Biochemist: The target is a TerB family tellurite resistance protein from Alphaproteobacteria: MLFDRIRAALAGSLPKADKAAEPEEEGSPVEIACAALLAEAAGMDEQFDPVERSTILTLLQRRFELDGPAAERLLEQGKAAGDEASSYYRFTRAINDSWDDEARTELIYLLWSVVCADGRIDPYEDMLVRRIAGLLHVPDRARGEARRRAVASLPDHSKPTEDCP

The starting minibinder is: QDEEFMERRLEEVERLFEEAERAAADAENGERTEEEQEEVEIAFWALFRAARRIYRAFERERAARQ

Predicted complex (target, then binder):
């Protein structure tokens, strides 16, 4: 079975498919889902630095009109929900149930903004955003426009080279 | 880390990636429970994270040599 081969290749680090706890009541389900996806894009489980954290916090503050402490609580809730969840599928579903096409496209812009924060987008980050866009039913044209918008919003010193198409 | 080791690891991860994507497509077309579909998504994301970690480690090694 393909699942068994994947488990073997990952040396037993693959989490079991079990139900995650329901998100706590402090943030709305859609806000928590957004924060969870942004934290995943930054790779917070692997290696996290203050610049990536600050970028996410700025985006959350602007998107949801939060002050600093509220954005920090939301980010902690999103990371905790992602760590407890066996699948990110429920996060994209929560967004689809609550947001229209424009809001979903805005999330794709936020994801691009996080992954290109250091001036580069590697192929796997590109795949991540494209996978999420597909799950959110964001058309290719809107995804491309959101990507260009995120790149254009970078400071001049952070503008990507040829490595970030 | 040398280029030969990196290329071999990336090829292996890419092969598993294609198998995972094929399984996700089969689950969409086949009769799978919601739990089976969720397992496919979990496997896909775990494999993606592993591939990204390997790629970033290789890029970091290249940058350090400069």
């Amino acid at each position: 079975m393909l699942f068994d081969r994947i488990r073997a290749a990952l040396a037993g680090s693959l989490p079991k498919a079990d139900k995650a706890a329901e998100p706590e009541e402090e943030g709305s389900p859609v806000e928590i889902a957004c924060a969870a996806l942004l934290a995943e894009a930054a790779g917070m489980d692997e290696q996290f630095d203050p610049v990536e954290r600050s970028t996410i916090l700025t985006l959350l503050q602007r998107r949801f009109e939060l002050d600093g402490p509220a954005a920090e609580r939301l980010l902690e809730q999103g990371k905790a929900a992602g760590d407890e969840a066996s699948s990110y599928y429920r996060f994209t579903r929560a967004i689809n149930d609550s947001w229209d096409d424009e809001a979903r496209t805005e999330l794709i812009y936020l994801l691009w903004s996080v992954v290109c924060a250091d001036g580069r987008i590697d192929p796997y980050e590109d795949m991540l955003v494209r996978r999420i866009a597909g799950l959110l039913h964001v058309p290719d044209r809107a995804r491309g426009e959101a990507r260009r918008r995120a790149v254009a919003s970078l400071p001049d010193h952070s503008k990507p080279t040829e490595d970030c198409p | 880390q040398d280029e030969e080791f990196m290329e071999r690891r990336l090829e292996e991860v890419e092969r598993l990636f294609e198998e995972a994507e094929r399984a996700a497509a089969d689950a969409e077309n086949g009769e799978r429970t919601e739990e089976e579909q969720e397992e496919v998504e979990i496997a896909f994301w775990a494999l993606f994270r592993a591939a990204r970690r390997i790629y970033r480690a290789f890029e970091r090694e290249r940058a350090a040599r400069q």

Structural biologist: All structures and binding outcomes here are computed, with no measurements behind them.

Biochemist: Is the predicted binding weaker with lysine in place of the binder's Glu41, glycine in place of Glu34 and leucine in place of Arg60?

Structural biologist: Yes, it is predicted to be weaker. Neither this mutant nor the starting design docks convincingly, so contacts cannot say why.

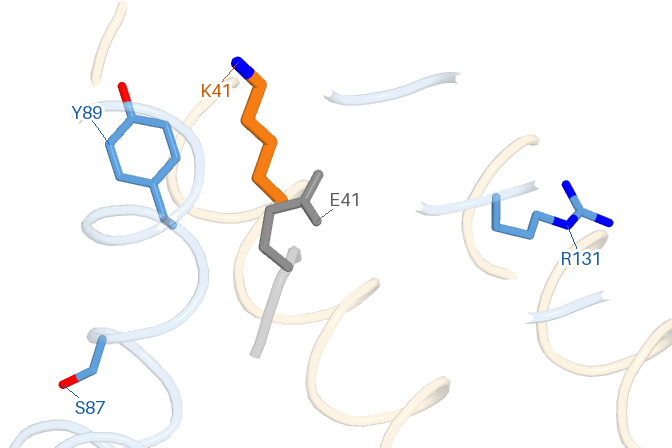
Lysine replacing Glu41 near target Ser87, Tyr89 and Arg131, with the old side chain gray, the new orange and target residues blue. Here and below, any dashes link polar atoms that lie close in one sampled model; the discussion ignores those that don't recur across predictions.

Biochemist: Is predicted binding enhanced by lysine in place of Glu41, tryptophan in place of Phe48 and tyrosine in place of Arg56?

Structural biologist: No, it is predicted to diminish, again without a reliable placement.

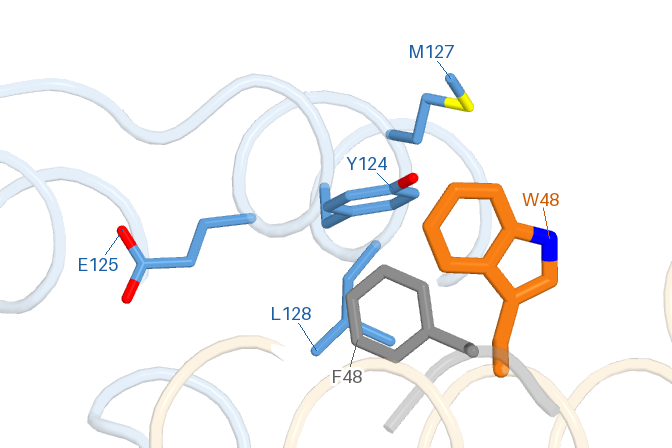
Tryptophan replacing Phe48 near target Tyr124, Met127 and Leu128.

Biochemist: Are leucines in place of Glu41 and Ile42 a gain or a loss?

Structural biologist: A predicted loss, with geometry too uncertain to interpret.

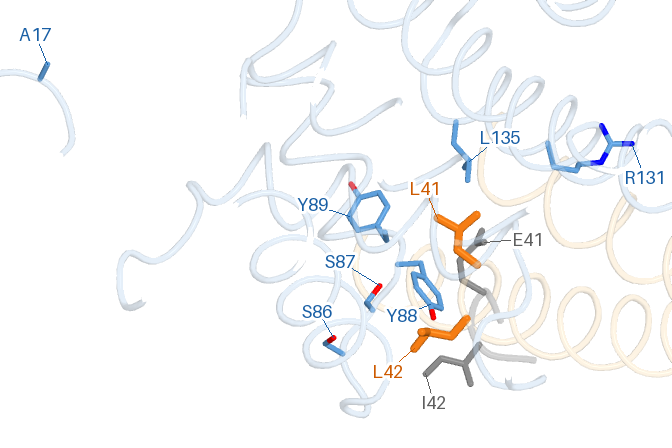
Leucines replacing Glu41 and Ile42 near target Ser86, Tyr89 and Leu135.

Biochemist: How is the complex affected by arginine, methionine and lysine in place of Phe17, Glu41 and Arg56, respectively?

Structural biologist: It is modelled as less stable and still has no trustworthy arrangement. The starting design stays.

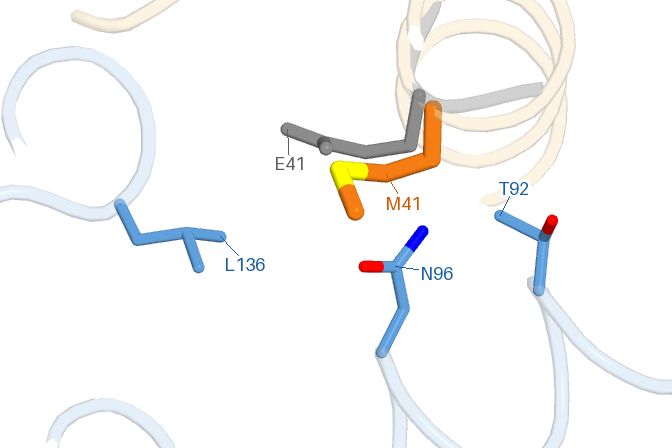
Methionine replacing Glu41 near target Thr92, Asn96 and Leu136, with the old binder overlaid on the new pose.

Biochemist: Are aspartate in place of Phe17 and glutamate in place of Asp26 expected to weaken binding?

Structural biologist: No, far better binding is predicted, making this the best design so far. The binder now docks clearly, with Asp17 on its first helix forming salt bridges to target Arg130 and Arg131. Binder Glu26 makes no lasting contact, so charge pairing at position 17 is the likelier cause, though the replacements are not tested separately.

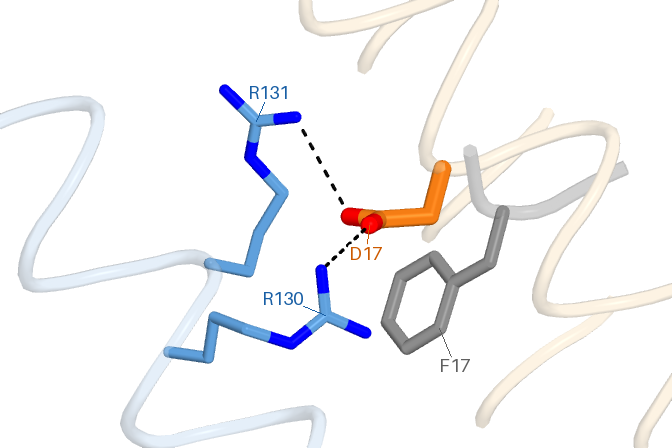
Aspartate replacing Phe17 near target Arg130 and Arg131, with the old binder overlaid on the new pose.

Biochemist: Tyr55, on the binder's second helix, rests against target Asp122 and Tyr124. Does phenylalanine in its place enhance modelled binding?

Structural biologist: No, predicted binding is essentially unaltered, so tyrosine stays. Phenylalanine meets the same residues, suggesting that the ring matters more than the hydroxyl.

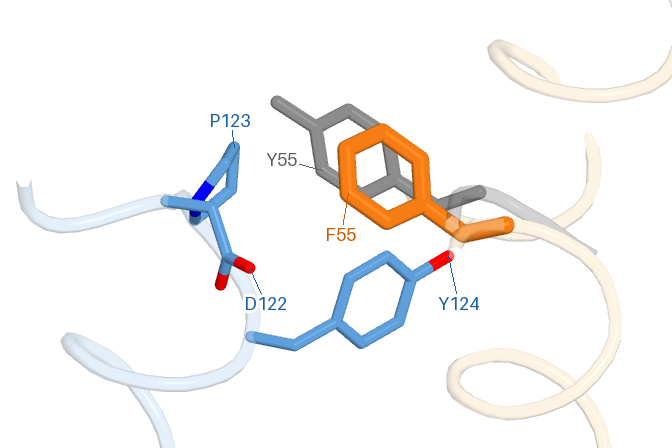
Phenylalanine replacing Tyr55 near target Asp122, Pro123 and Tyr124.

Biochemist: Binder Glu41 only grazes target Ser87, Arg131 and Leu135. Is lysine in its place, alone, a gain or a loss?

Structural biologist: A large predicted loss. The defined docking disappears, plausibly because a positive charge is repelled by target Arg131. Even a lightly contacting residue can matter through its charge.

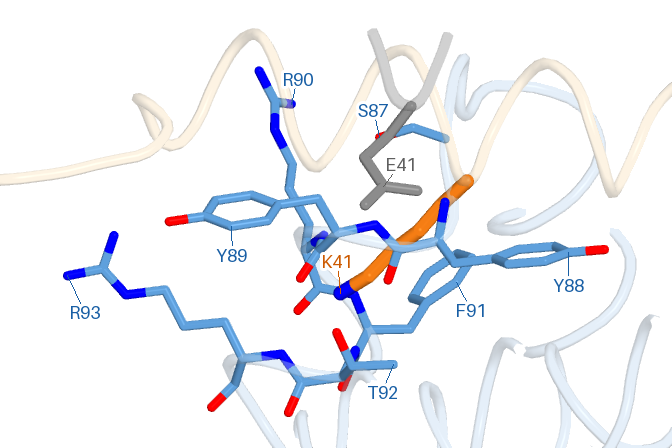
Lysine replacing Glu41, overlaid on the earlier pose near target Ser87, Tyr89 and Arg90.

Biochemist: Binder Leu10 lies against target Pro123 and Tyr124, while binder Arg9 and Ala20 brush target Tyr124 and Arg131. How do isoleucine in place of Arg9, asparagine in place of Leu10 and lysine in place of Ala20 affect the complex?

Structural biologist: It is greatly destabilised in the model, with no dependable placement. Losing leucine's hydrophobic contact could contribute, as could putting lysine near target Arg131.

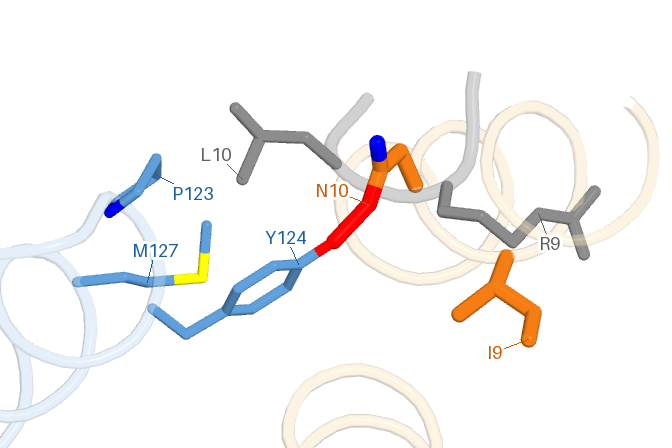
Asparagine replacing Leu10 and isoleucine replacing Arg9 near target Pro123, Tyr124 and Met127.

Biochemist: Binder Glu21 skims target Arg131, and binder Ala51 sits against target Tyr124. Are tyrosine in place of Glu21 and serine in place of Ala51 expected to weaken binding?

Structural biologist: Yes, predicted binding is weaker. The serine hydrogen-bonds to target Tyr124 and the new tyrosine hardly reaches Arg131, while binder Asp17 loses its bridge to target Arg130. Poorer charge pairing may outweigh the added bond.

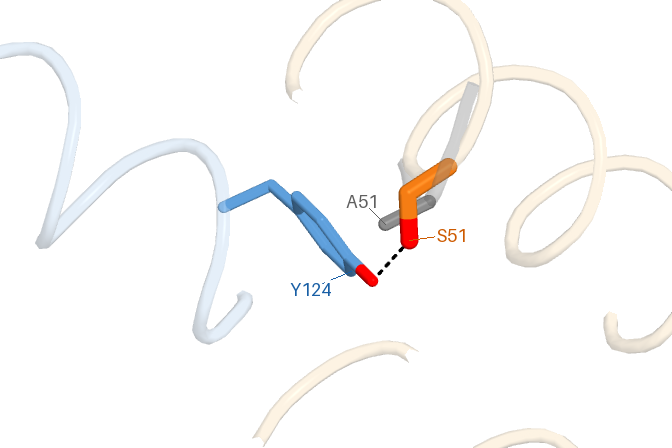
Serine replacing Ala51 beside target Tyr124.

Biochemist: Binder Leu10 contacts target Pro123 and Tyr124, Ile42 meets target Ser86, and Arg49 pairs with target Glu40. Is predicted binding enhanced by valine, threonine and lysine in their respective places?

Structural biologist: No, computed binding diminishes. Threonine keeps its contact, but valine loses steady touch and lysine forms no salt bridge. Both may simply lack the reach.

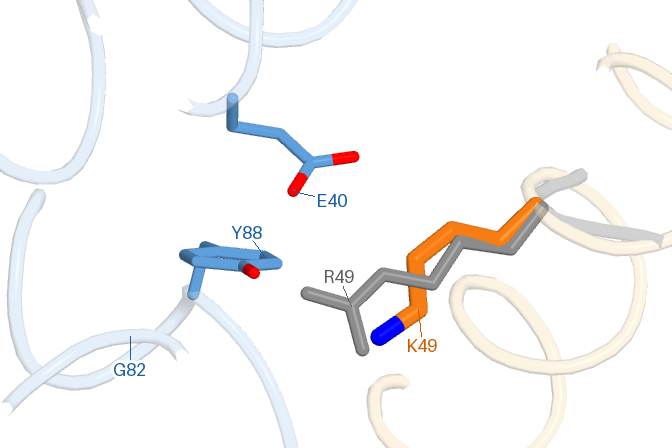
Lysine replacing Arg49 near target Glu40, Gly82 and Tyr88.

Biochemist: Binder Arg52 grips target Glu40 by side chain and backbone and leans on Tyr124; binder Arg60 grazes target Gln47. Are methionine in place of Arg52, tyrosine in place of Arg60 and glutamine in place of the lightly contacting Glu41 a gain or a loss?

Structural biologist: A large predicted loss, leaving no clear docking. Methionine cannot reproduce arginine's polar bonds, though neutralising binder Glu41 may also hurt.

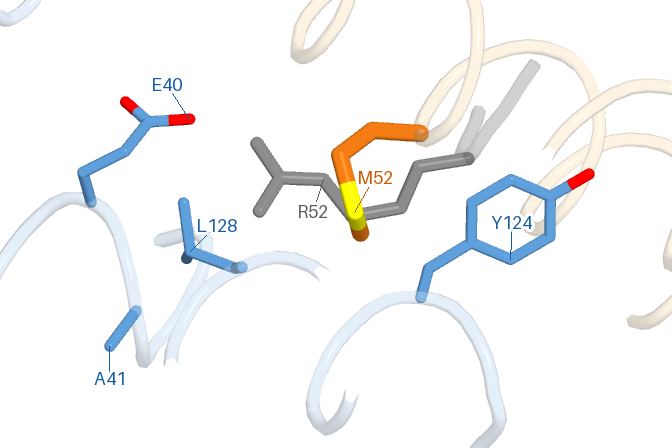
Methionine replacing Arg52, overlaid on the earlier pose near target Glu40 and Tyr124.

Biochemist: Binder Glu34 hydrogen-bonds to target Tyr89 and bridges to Arg93. What does glutamine in its place do to the bound state?

Structural biologist: It is predicted to stabilise it, giving the best design so far. Glutamine hydrogen-bonds to target Arg93. Elsewhere, binder Trp45 gains contact with target Arg131, and binder Arg56 bonds to the backbone of target Ala42. The benefit may come from this resettling.

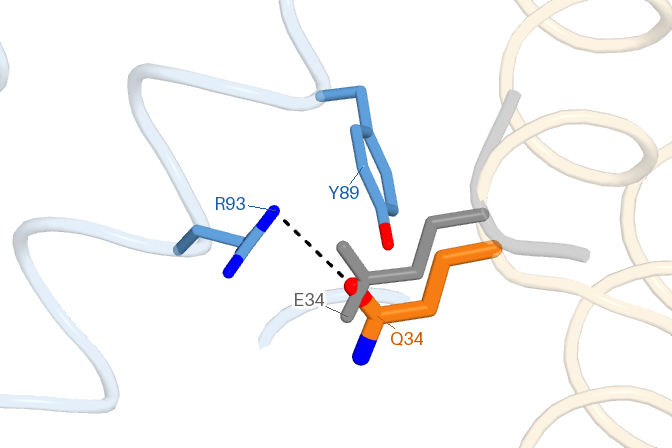
Glutamine replacing Glu34 near target Tyr89 and Arg93.

Biochemist: Binder Ile42 rests on target Ser86, and binder Arg60 brushes target Asp45 and Gln47. Are glutamine in place of Ile42 and serine in place of Arg60 predicted to weaken binding?

Structural biologist: Yes, that is the expectation. Glutamine adds a hydrogen bond to target Ser86, but binder Trp45 parts from target Arg131. Both polar replacements at position 42 appear in poorer mutants, though neither is isolated.

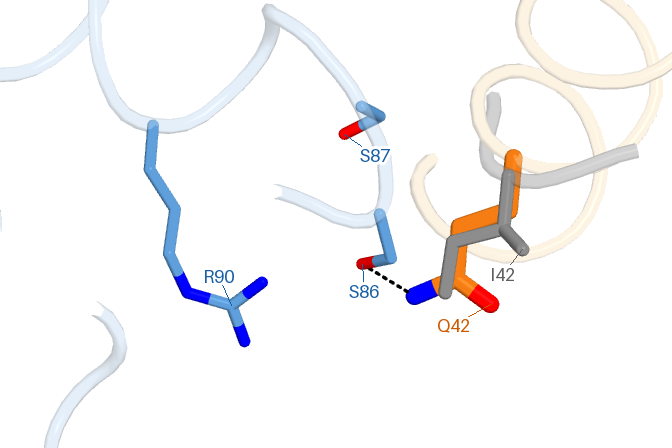
Glutamine replacing Ile42 near target Ser86, Ser87 and Arg90.

Biochemist: Binder Glu38 and Glu41 now bridge to target Arg90 and Arg131, respectively, and both touch target Tyr89. Do arginine in place of Glu38 and lysine in place of Glu41 enhance computed binding?

Structural biologist: No, predicted binding falls sharply, and the placement becomes uncertain. Attraction to those arginines probably turns into repulsion.

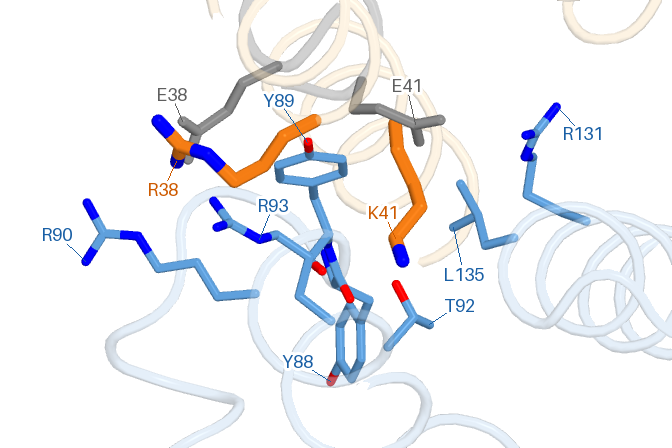
Arginine replacing Glu38 and lysine replacing Glu41, overlaid on the earlier pose near target Arg90 and Arg131.

Biochemist: Binder Gln34 bonds to target Arg93, and binder Trp45 lies against target Ser87, Tyr88, Leu128, Arg131 and Ile132. Are glutamate in place of Gln34 and phenylalanine in place of Trp45 a gain or a loss?

Structural biologist: A predicted gain, and both carry forward. Glutamate recovers its bonds to target Tyr89 and Arg93, phenylalanine settles along target Ala85 to Tyr88, and binder Phe44 reaches target Tyr88. Only Phe45 distinguishes this mutant from the earlier best with Glu34, so the smaller ring apparently fits better.

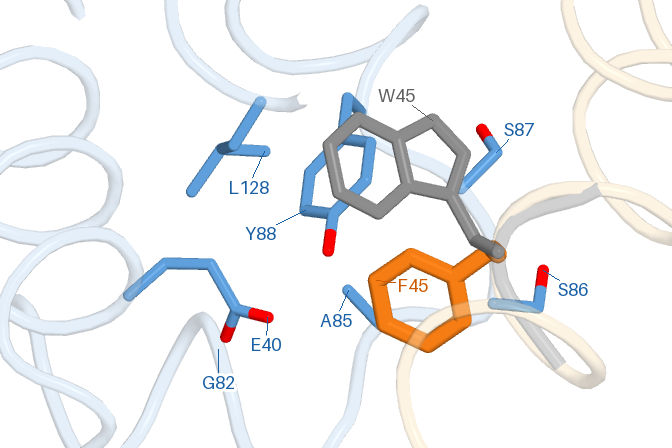
Phenylalanine replacing Trp45 near target Ala85, Ser86, Ser87 and Tyr88.

Biochemist: Binder Val13 touches target Met127, Ala50 has no steady partner, and Ala51 meets target Tyr124. How do threonine, arginine and asparagine in their respective places affect the complex?

Structural biologist: It is modelled as more stable, and this becomes the best design so far. Threonine touches target Tyr124 as well as Met127, asparagine stays against Tyr124, and arginine finds no regular partner. Closer packing around that tyrosine may help, but no single replacement earns the credit.

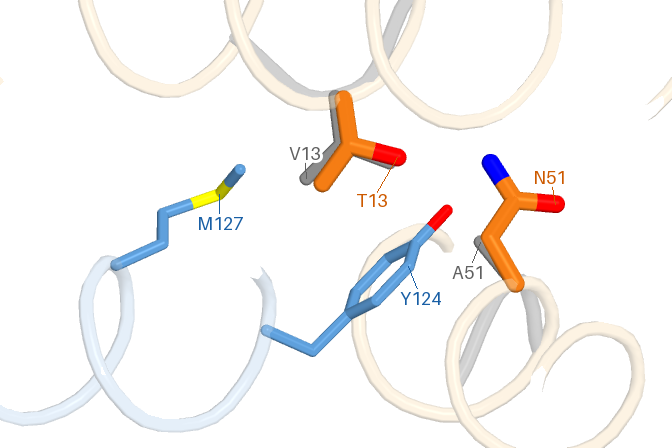
Threonine replacing Val13 and asparagine replacing Ala51 near target Tyr124 and Met127.

Biochemist: Binder Ala20 contacts target Arg131, and binder Tyr55 covers target Asp122, Pro123 and Tyr124. Are glutamine in place of Ala20 and asparagine in place of Tyr55 expected to weaken binding?

Structural biologist: Yes, this mutant is predicted to bind less well. Glutamine keeps its contact, but asparagine reaches only target Tyr124. Salt bridges appear elsewhere, while binder Glu34 loses its bonds to target Tyr89 and Arg93. Losing the broad ring is a plausible cause.

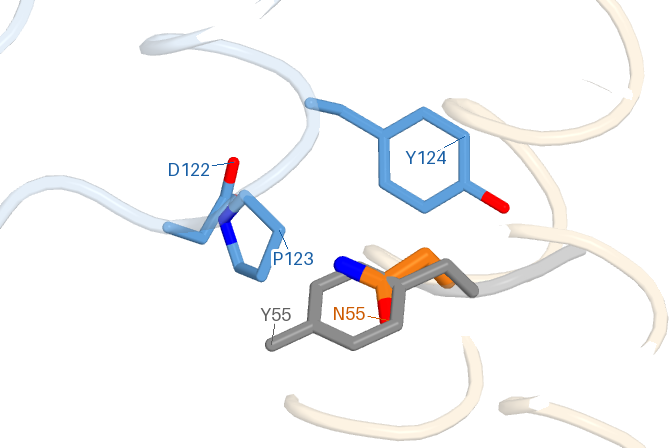
Asparagine replacing Tyr55 near target Asp122, Pro123 and Tyr124.

Biochemist: Which design is best overall?

Structural biologist: The one carrying Thr13, Asp17, Glu26, Phe45, Arg50 and Asn51, predicted to bind far better than the start: QDEEFMERRLEETERLDEEAERAAAEAENGERTEEEQEEVEIAFFALFRRNRRIYRAFERERAARQ

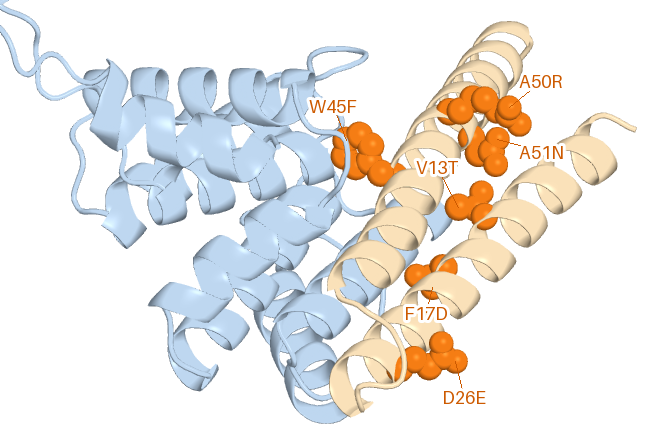
The final complex, with the target pale blue, the binder pale orange and changed side chains as orange spheres.

Biochemist: What does this target want from a binder?

Structural biologist: The predictions favor matched charges around a hydrophobic centre. Acidic side chains at binder positions 17, 38 and 41 suit target Arg130, Arg131 and Arg90, while position 34 accepts glutamate or glutamine. Binder arginines 49 and 52 hold target Glu40, and arginines 53 and 56 pair with target Asp45 and Glu125.

For packing, they favor leucine at binder position 10 and an aromatic ring at 55 against target Pro123 and Tyr124, and phenylalanine over tryptophan at 45 beside target Ala85 to Tyr88. Binder Phe44 and Phe48 lie against target Met127.

Above all, they argue against lysine at binder position 41. Less certainly, since those replacements come in groups, they disfavor a positive charge at 38, shorter side chains at 10 or 55, polar ones at 42, and giving up arginine at 49 or 52.